Mutating a minibinder against a MoaD/ThiS family protein

The target is a MoaD/ThiS family protein from Actinomycetes.

Target sequence: MDTTSVRVRYWAGAEAAAGVQTEDLDVSGANPVTVGHVRRAALAAHPTMGDVLARCSALADGRRLDDDAVVAEGVTVELLPPFAGG

Starting binder sequence: SKQKELAKVIEEIIQLLKEMPKLGVDISKLRALVEYFFGQIAEVFKKRGVKNLEEFVKSLSPSELKQFLSFAKQLKEKLEKKLKKHLQ

All structures and outcomes here are computed predictions, and none has been tested by experiment.

Design 1. The predicted effect of L33->I, E64->D and Q74->F on binding is about nil. Binder L33 packs against target W11, L59, E78 and L80, whereas I33 touches only target G62. D64 stays against target A84 but loses the hydrogen bond to the G85 backbone. F74 keeps target W11 but cannot make glutamine's bonds to the Y10 and A12 backbone. The contacts do not explain why these losses cost so little. The starting binder remains the baseline.

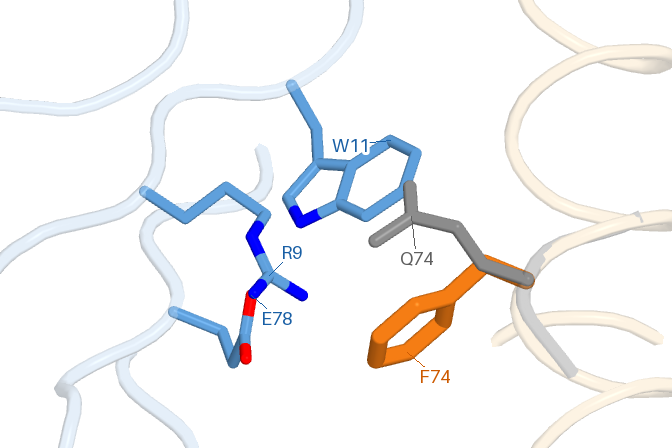
Q74->F near target R9, W11 and E78, with the old binder laid onto the new pose, the old side chain in gray, the new one in orange and target residues in blue. Throughout, dashed lines are the polar contacts of just the one model drawn; only those that persist from model to model count as bonds in the text.

Design 2. The L33->H variant is predicted to bind the target better. Histidine keeps leucine's packing on target W11, L59 and E78, gives up L80, and adds a hydrogen bond to E78. Binder Y36 also gains target S57. A compact ring with polar nitrogens probably suits this patch, where an acid sits beside hydrophobic side chains. This design becomes the baseline.

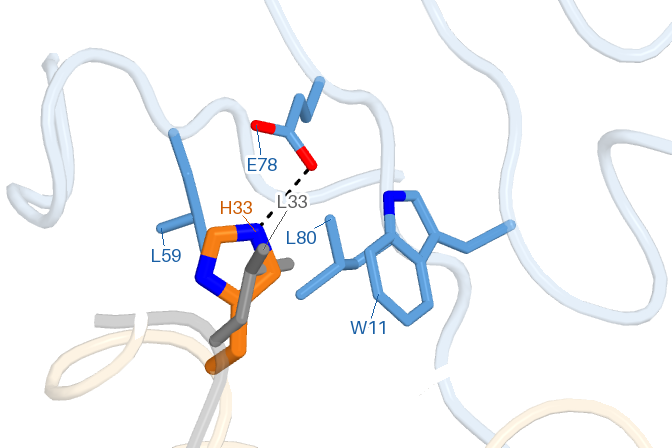
L33->H with target W11, L59, E78 and L80.

Design 3. Carrying R48->H, the binder is expected to attach less firmly. Binder R48 only grazes target A84 and G85, and H48 makes no lasting contact. Binder E64 loses its bond to the target G85 backbone, but other contacts appear, including a salt bridge from binder K29 to target D61, so the cause is unclear. R48 stays.

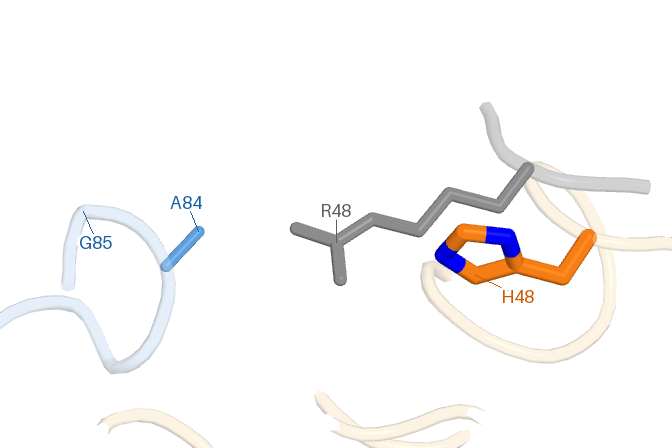
R48->H with target A84 and G85.

Design 4. Introduce H33->M and the prediction is a steep decline in binding. Methionine packs on the same target residues, W11, L59 and E78, but the hydrogen bond to E78 goes, as does the backbone bond between binder K29 and target G62. Packing alone seems a poor substitute for histidine's polar ring. H33 stays.

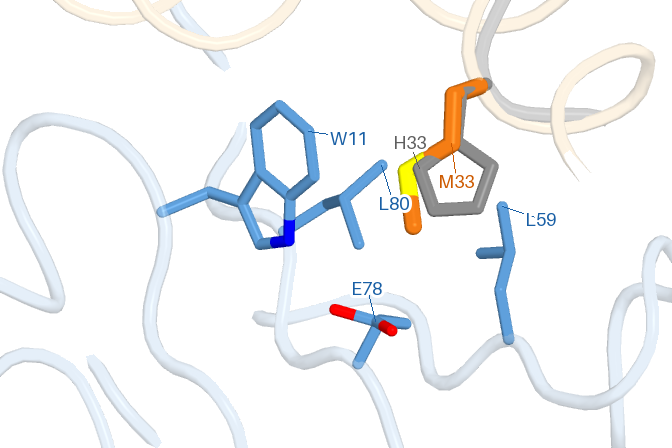
H33->M with target W11, L59, E78 and L80.

Design 5. The computed outcome of A32->G, Q67->N and F68->Y for engagement of the target is an improvement. Binder A32 rests on target L59, G62 and R63; G32 instead makes a backbone hydrogen bond with G62, perhaps because the helix can approach more closely. N67 loses glutamine's bond to the target G13 backbone, while both N67 and Y68 stay on target F83. Binder H33 gains target L80, and binder F37 gains F83. No one mutation can be credited, and all three enter the baseline.

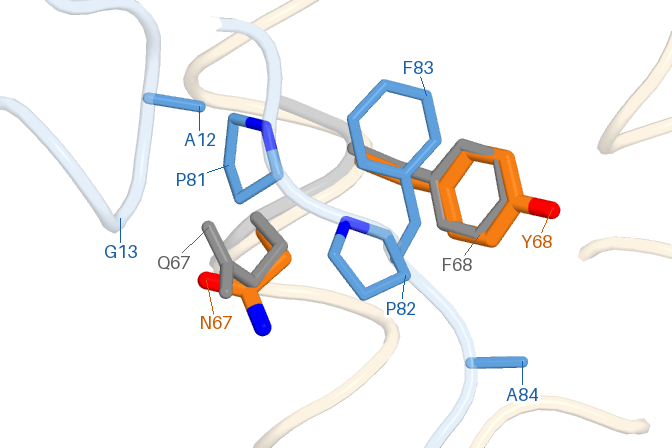
Q67->N and F68->Y with target A12, G13 and P81 through A84.

Design 6. Predicted affinity for the S63->Q variant stays about the same. Neither residue, on binder helix 4, makes a persistent target contact, and new packing between binder L75 and target W11 brings no evident benefit. The baseline is unchanged.

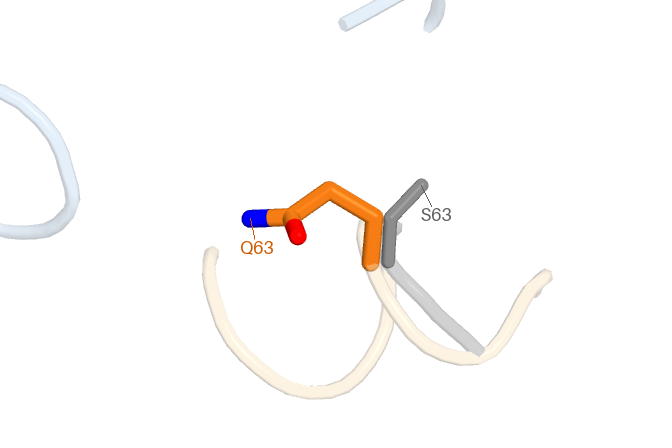
S63->Q, with no target residue near enough to draw.

Design 7. The predicted effect of G32->W on binding is unfavorable. Tryptophan packs on target S57, L59, R64 and L80, but the backbone bonds from binder positions 29 and 32 to target G62 both disappear. Binder Q74 also loses its bond to the target A12 backbone. The bulky ring probably holds the two backbones apart, which its added packing does not repay. G32 stays.

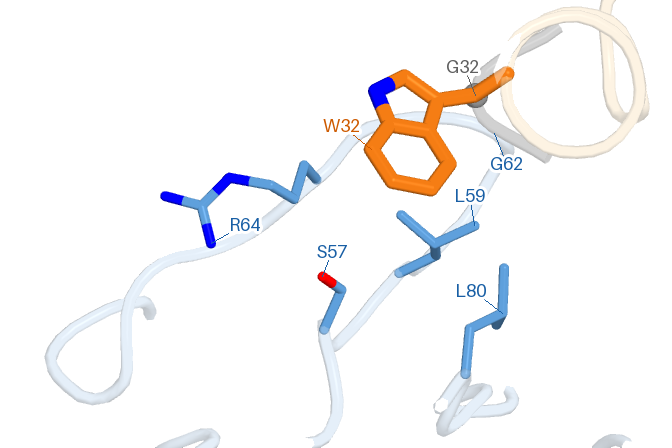
G32->W with target S57, L59, G62, R64 and L80.

Design 8. The variant with H33->L, Y36->H and H86->F is predicted to bind much worse. L33 loses both the packing and the hydrogen bond with target E78. Binder Y36 bonds to the backbone of target L80 and P81; the shorter H36 keeps only the P81 bond and no longer touches S57. Binder position 86 has no stable contact either way. The losses at 33 and 36 are the likely causes, though their shares are unknown. None is kept.

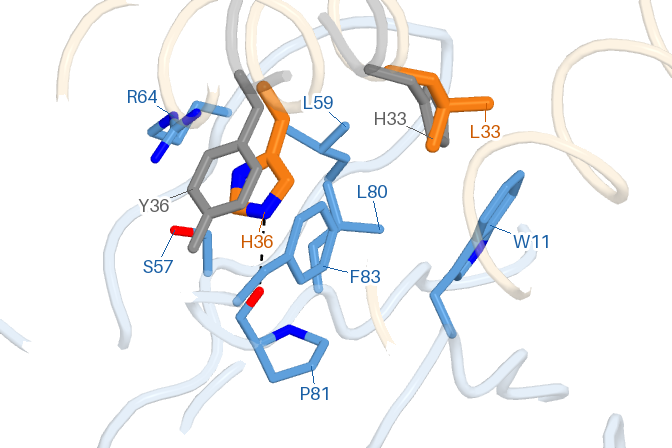
Y36->H and H33->L with target W11, S57, L59, R64, L80, P81 and F83.

Design 9. Carrying H33->R, the binder is expected to attach far less firmly. Its placement on the target becomes too uncertain to read contacts from. Arginine could in principle pair with target E78, but it may be too long and too strongly charged for histidine's place among W11, L59 and L80. H33 stays.

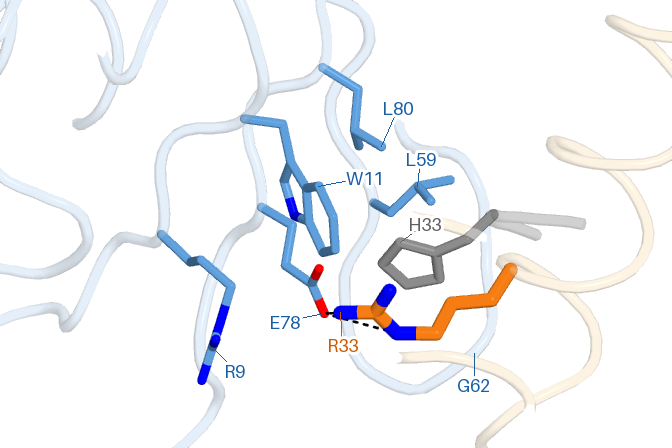
H33->R with target R9, W11, L59, G62, E78 and L80.

Design 10. Introduce Q40->N, Q74->V and L75->Y and the prediction is a sharp decline in binding, with no reliable docking. In the baseline, binder Q40 lies on target F83, Q74 packs on W11 and bonds to the A12 backbone, and L75 brushes W11. Valine's side chain cannot make that bond, but any of the three could be responsible. The baseline stands.

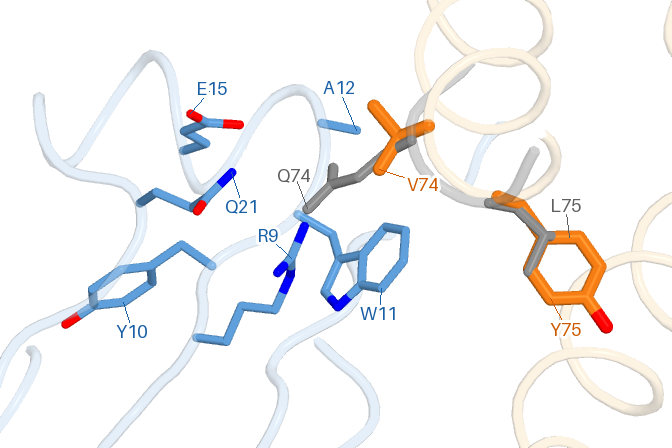
Q74->V and L75->Y with target R9 through A12, E15 and Q21.

Design 11. The computed outcome of R48->Y, Y68->M and Q74->W is a large loss of engagement. Binder position 48 remains marginal, and M68 still packs on target F83. W74 keeps target W11 but drops the A12 backbone bond. Binder H33 also loses target W11 and L80, and binder Y36 loses its L80 backbone bond, suggesting a disturbance across the interface that cannot be traced to one mutation. None is kept.

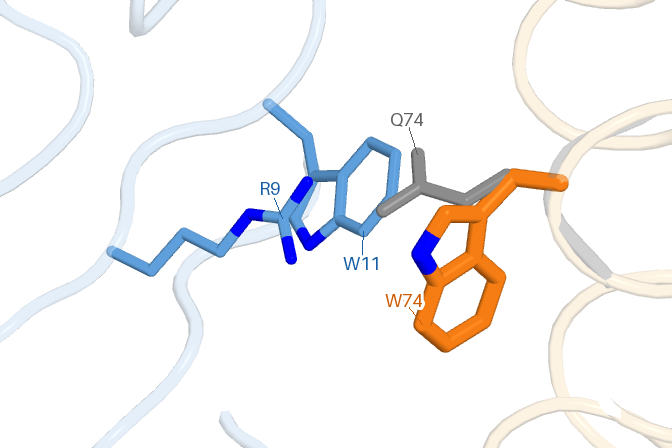
Q74->W with target R9 and W11, the old binder laid onto the new pose.

Design 12. Predicted affinity for the K78->R variant is essentially unchanged. Both binder residues pack on target W11 and put a positive charge near target R9. Arginine adds a salt bridge to target E78, but the likely repulsion from R9 persists. The baseline keeps K78.

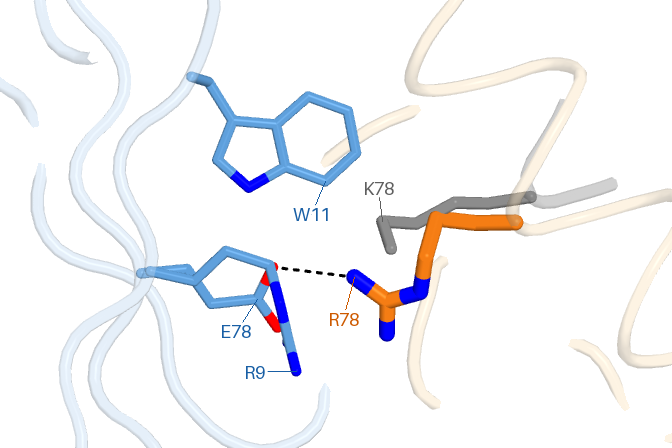
Binder K78->R with target R9, W11 and E78.

Design 13. The predicted effect of Q40->I, E64->N and N67->H on binding is strongly unfavorable, and no dependable arrangement of the complex emerges. In the baseline, binder Q40 and N67 pack on target F83, while binder E64 touches A84 and bonds to the G85 backbone. Changing three neighbors of the target's C-terminal tail together may spoil its fit. All three are dropped.

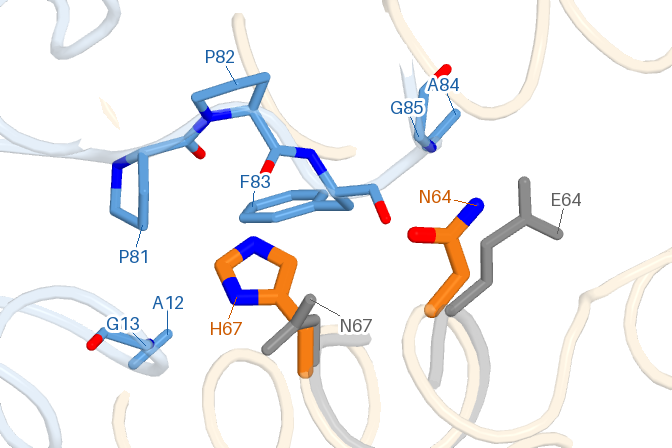
E64->N and N67->H, laid onto the baseline pose, with target A12, G13 and P81 through G85.

Design 14. The F37->M variant is predicted to bind about as well. Methionine takes over the packing on target F83, so this helix 2 position appears to accept a hydrophobic side chain without a ring. The baseline keeps F37.

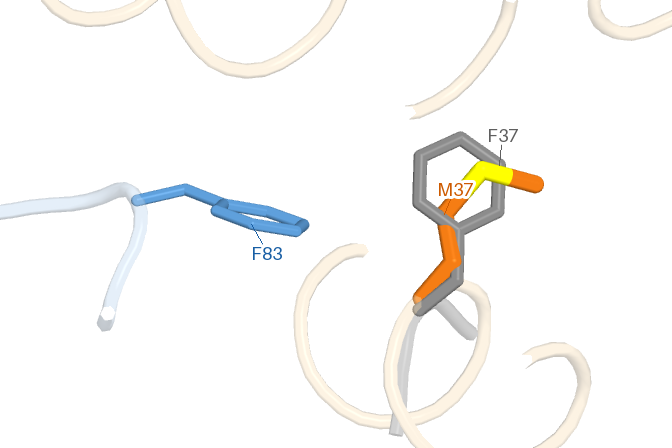
F37->M with target F83.

Design 15. Carrying K29->R, F37->E and Q40->S, the binder is expected to attach far less firmly, and its position is no longer well defined. Binder K29 bonds to target G62 through its backbone, which arginine could also do. F37 and Q40 both pack on target F83, and an acid and a small serine would plausibly cover that ring poorly, though neither is tested alone. The baseline stands.

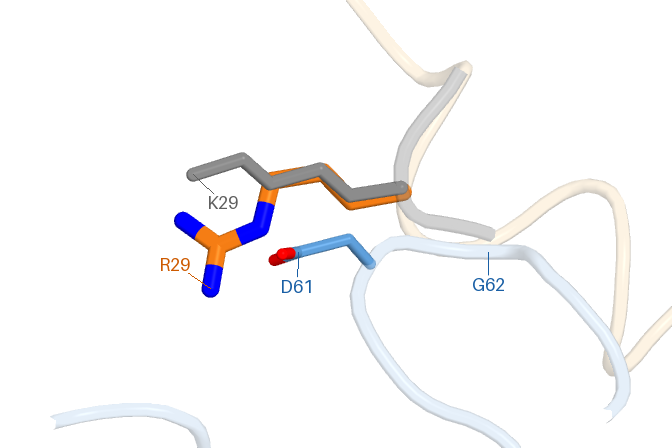
K29->R with target D61 and G62.

Design 16. Introduce K78->A and the prediction is an improvement in binding. Alanine gives up most of lysine's packing on target W11 but removes the positive charge beside target R9. Binder Q74 also gains a hydrogen bond to target E15. Relief of repulsion would fit design 12, where arginine retains the charge and brings no gain. This design becomes the baseline.

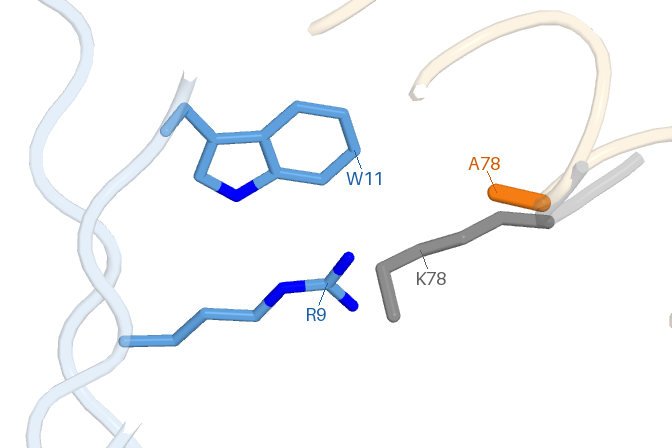
Binder K78->A with target R9 and W11.

Design 17. The computed outcome of S63->Q, now on the A78 baseline, is no appreciable change in engagement. Binder S63 just reaches target G86 and glutamine has no lasting contact, so that touch seems dispensable. S63 stays.

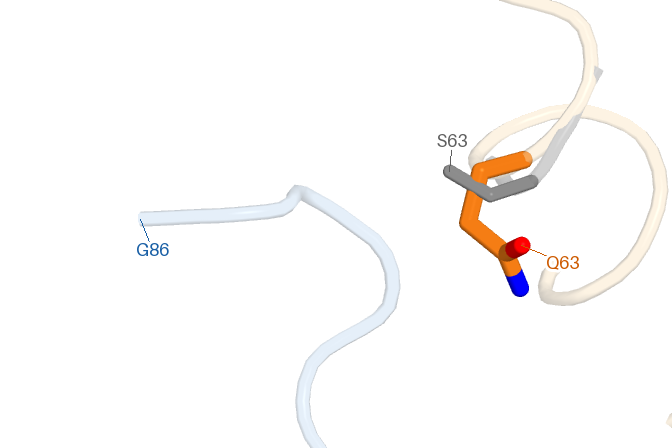
S63->Q with target G86.

Design 18. Predicted affinity for the K8->R variant holds about level. The swap preserves charge on binder helix 1, and neither side chain steadily touches the target. K8 stays.

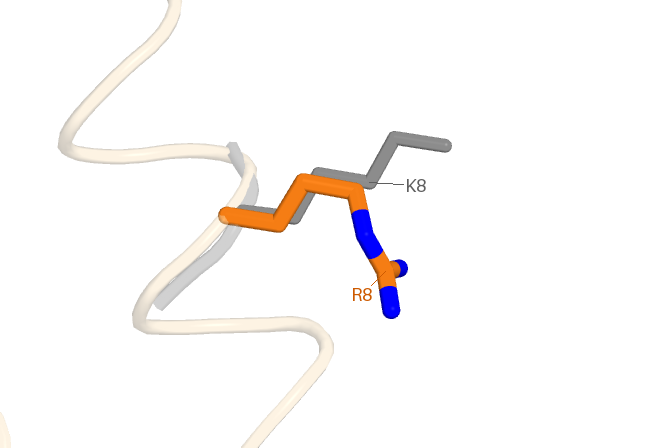
K8->R, with no target residue within drawing range.

Design 19. The predicted effect of E64->L on binding is strongly unfavorable. Binder E64, which in this baseline only packs on target A84, gives way to a leucine lying on F83. Binder Y36 loses target S57, P81 and its bond to the L80 backbone. Leucine may shift the tail and so unseat Y36, a cost that a new bond from binder Q74 to the target Y10 backbone does not offset. E64 stays.

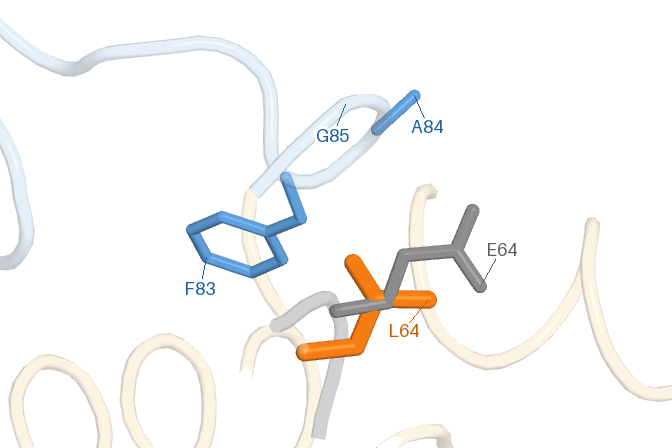
Binder E64->L with target F83, A84 and G85.

The best binder overall is design 16, carrying A32->G, L33->H, Q67->N, F68->Y and K78->A. It is predicted to bind far better than the start, with a confidently modelled interface.

Final binder sequence: SKQKELAKVIEEIIQLLKEMPKLGVDISKLRGHVEYFFGQIAEVFKKRGVKNLEEFVKSLSPSELKNYLSFAKQLKEALEKKLKKHLQ

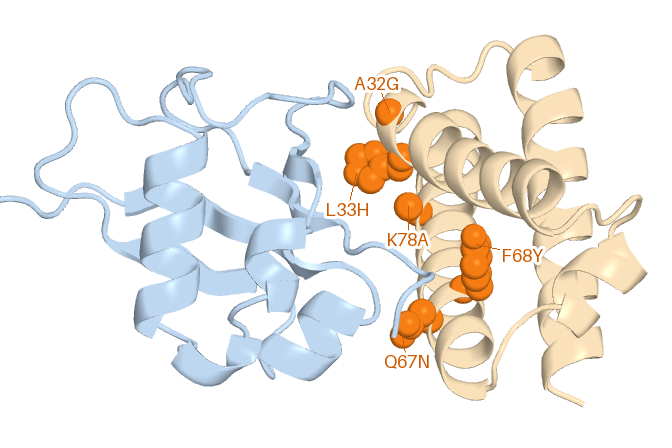
The final complex, with the target pale blue, the binder pale orange and side chains that differ from the start as orange spheres.

The predictions favor a binder that covers two hydrophobic areas and hydrogen bonds to the backbone around them. At target W11, L59 and L80, they favor histidine at binder 33, which also bonds to target E78, over leucine, methionine or arginine. A small residue at 32 appears to let the binder backbone meet target G62. Binder Y36 bonds to the L80 and P81 backbone, and binder F71 bridges W11, A12, L80 and F83.

Around target F83, the favored design places binder F37 (methionine also serves), Q40, N67 and Y68, with E64 against target A84. Binder Q74 supplies an amide for the target A12 backbone and E15. The evidence for 36, 40, 67, 68 and 74 comes only from combined mutations, and F71 is never varied. The predictions argue against bulk at binder 32, histidine at 48, leucine at 64 and a positive charge at 78, beside target R9.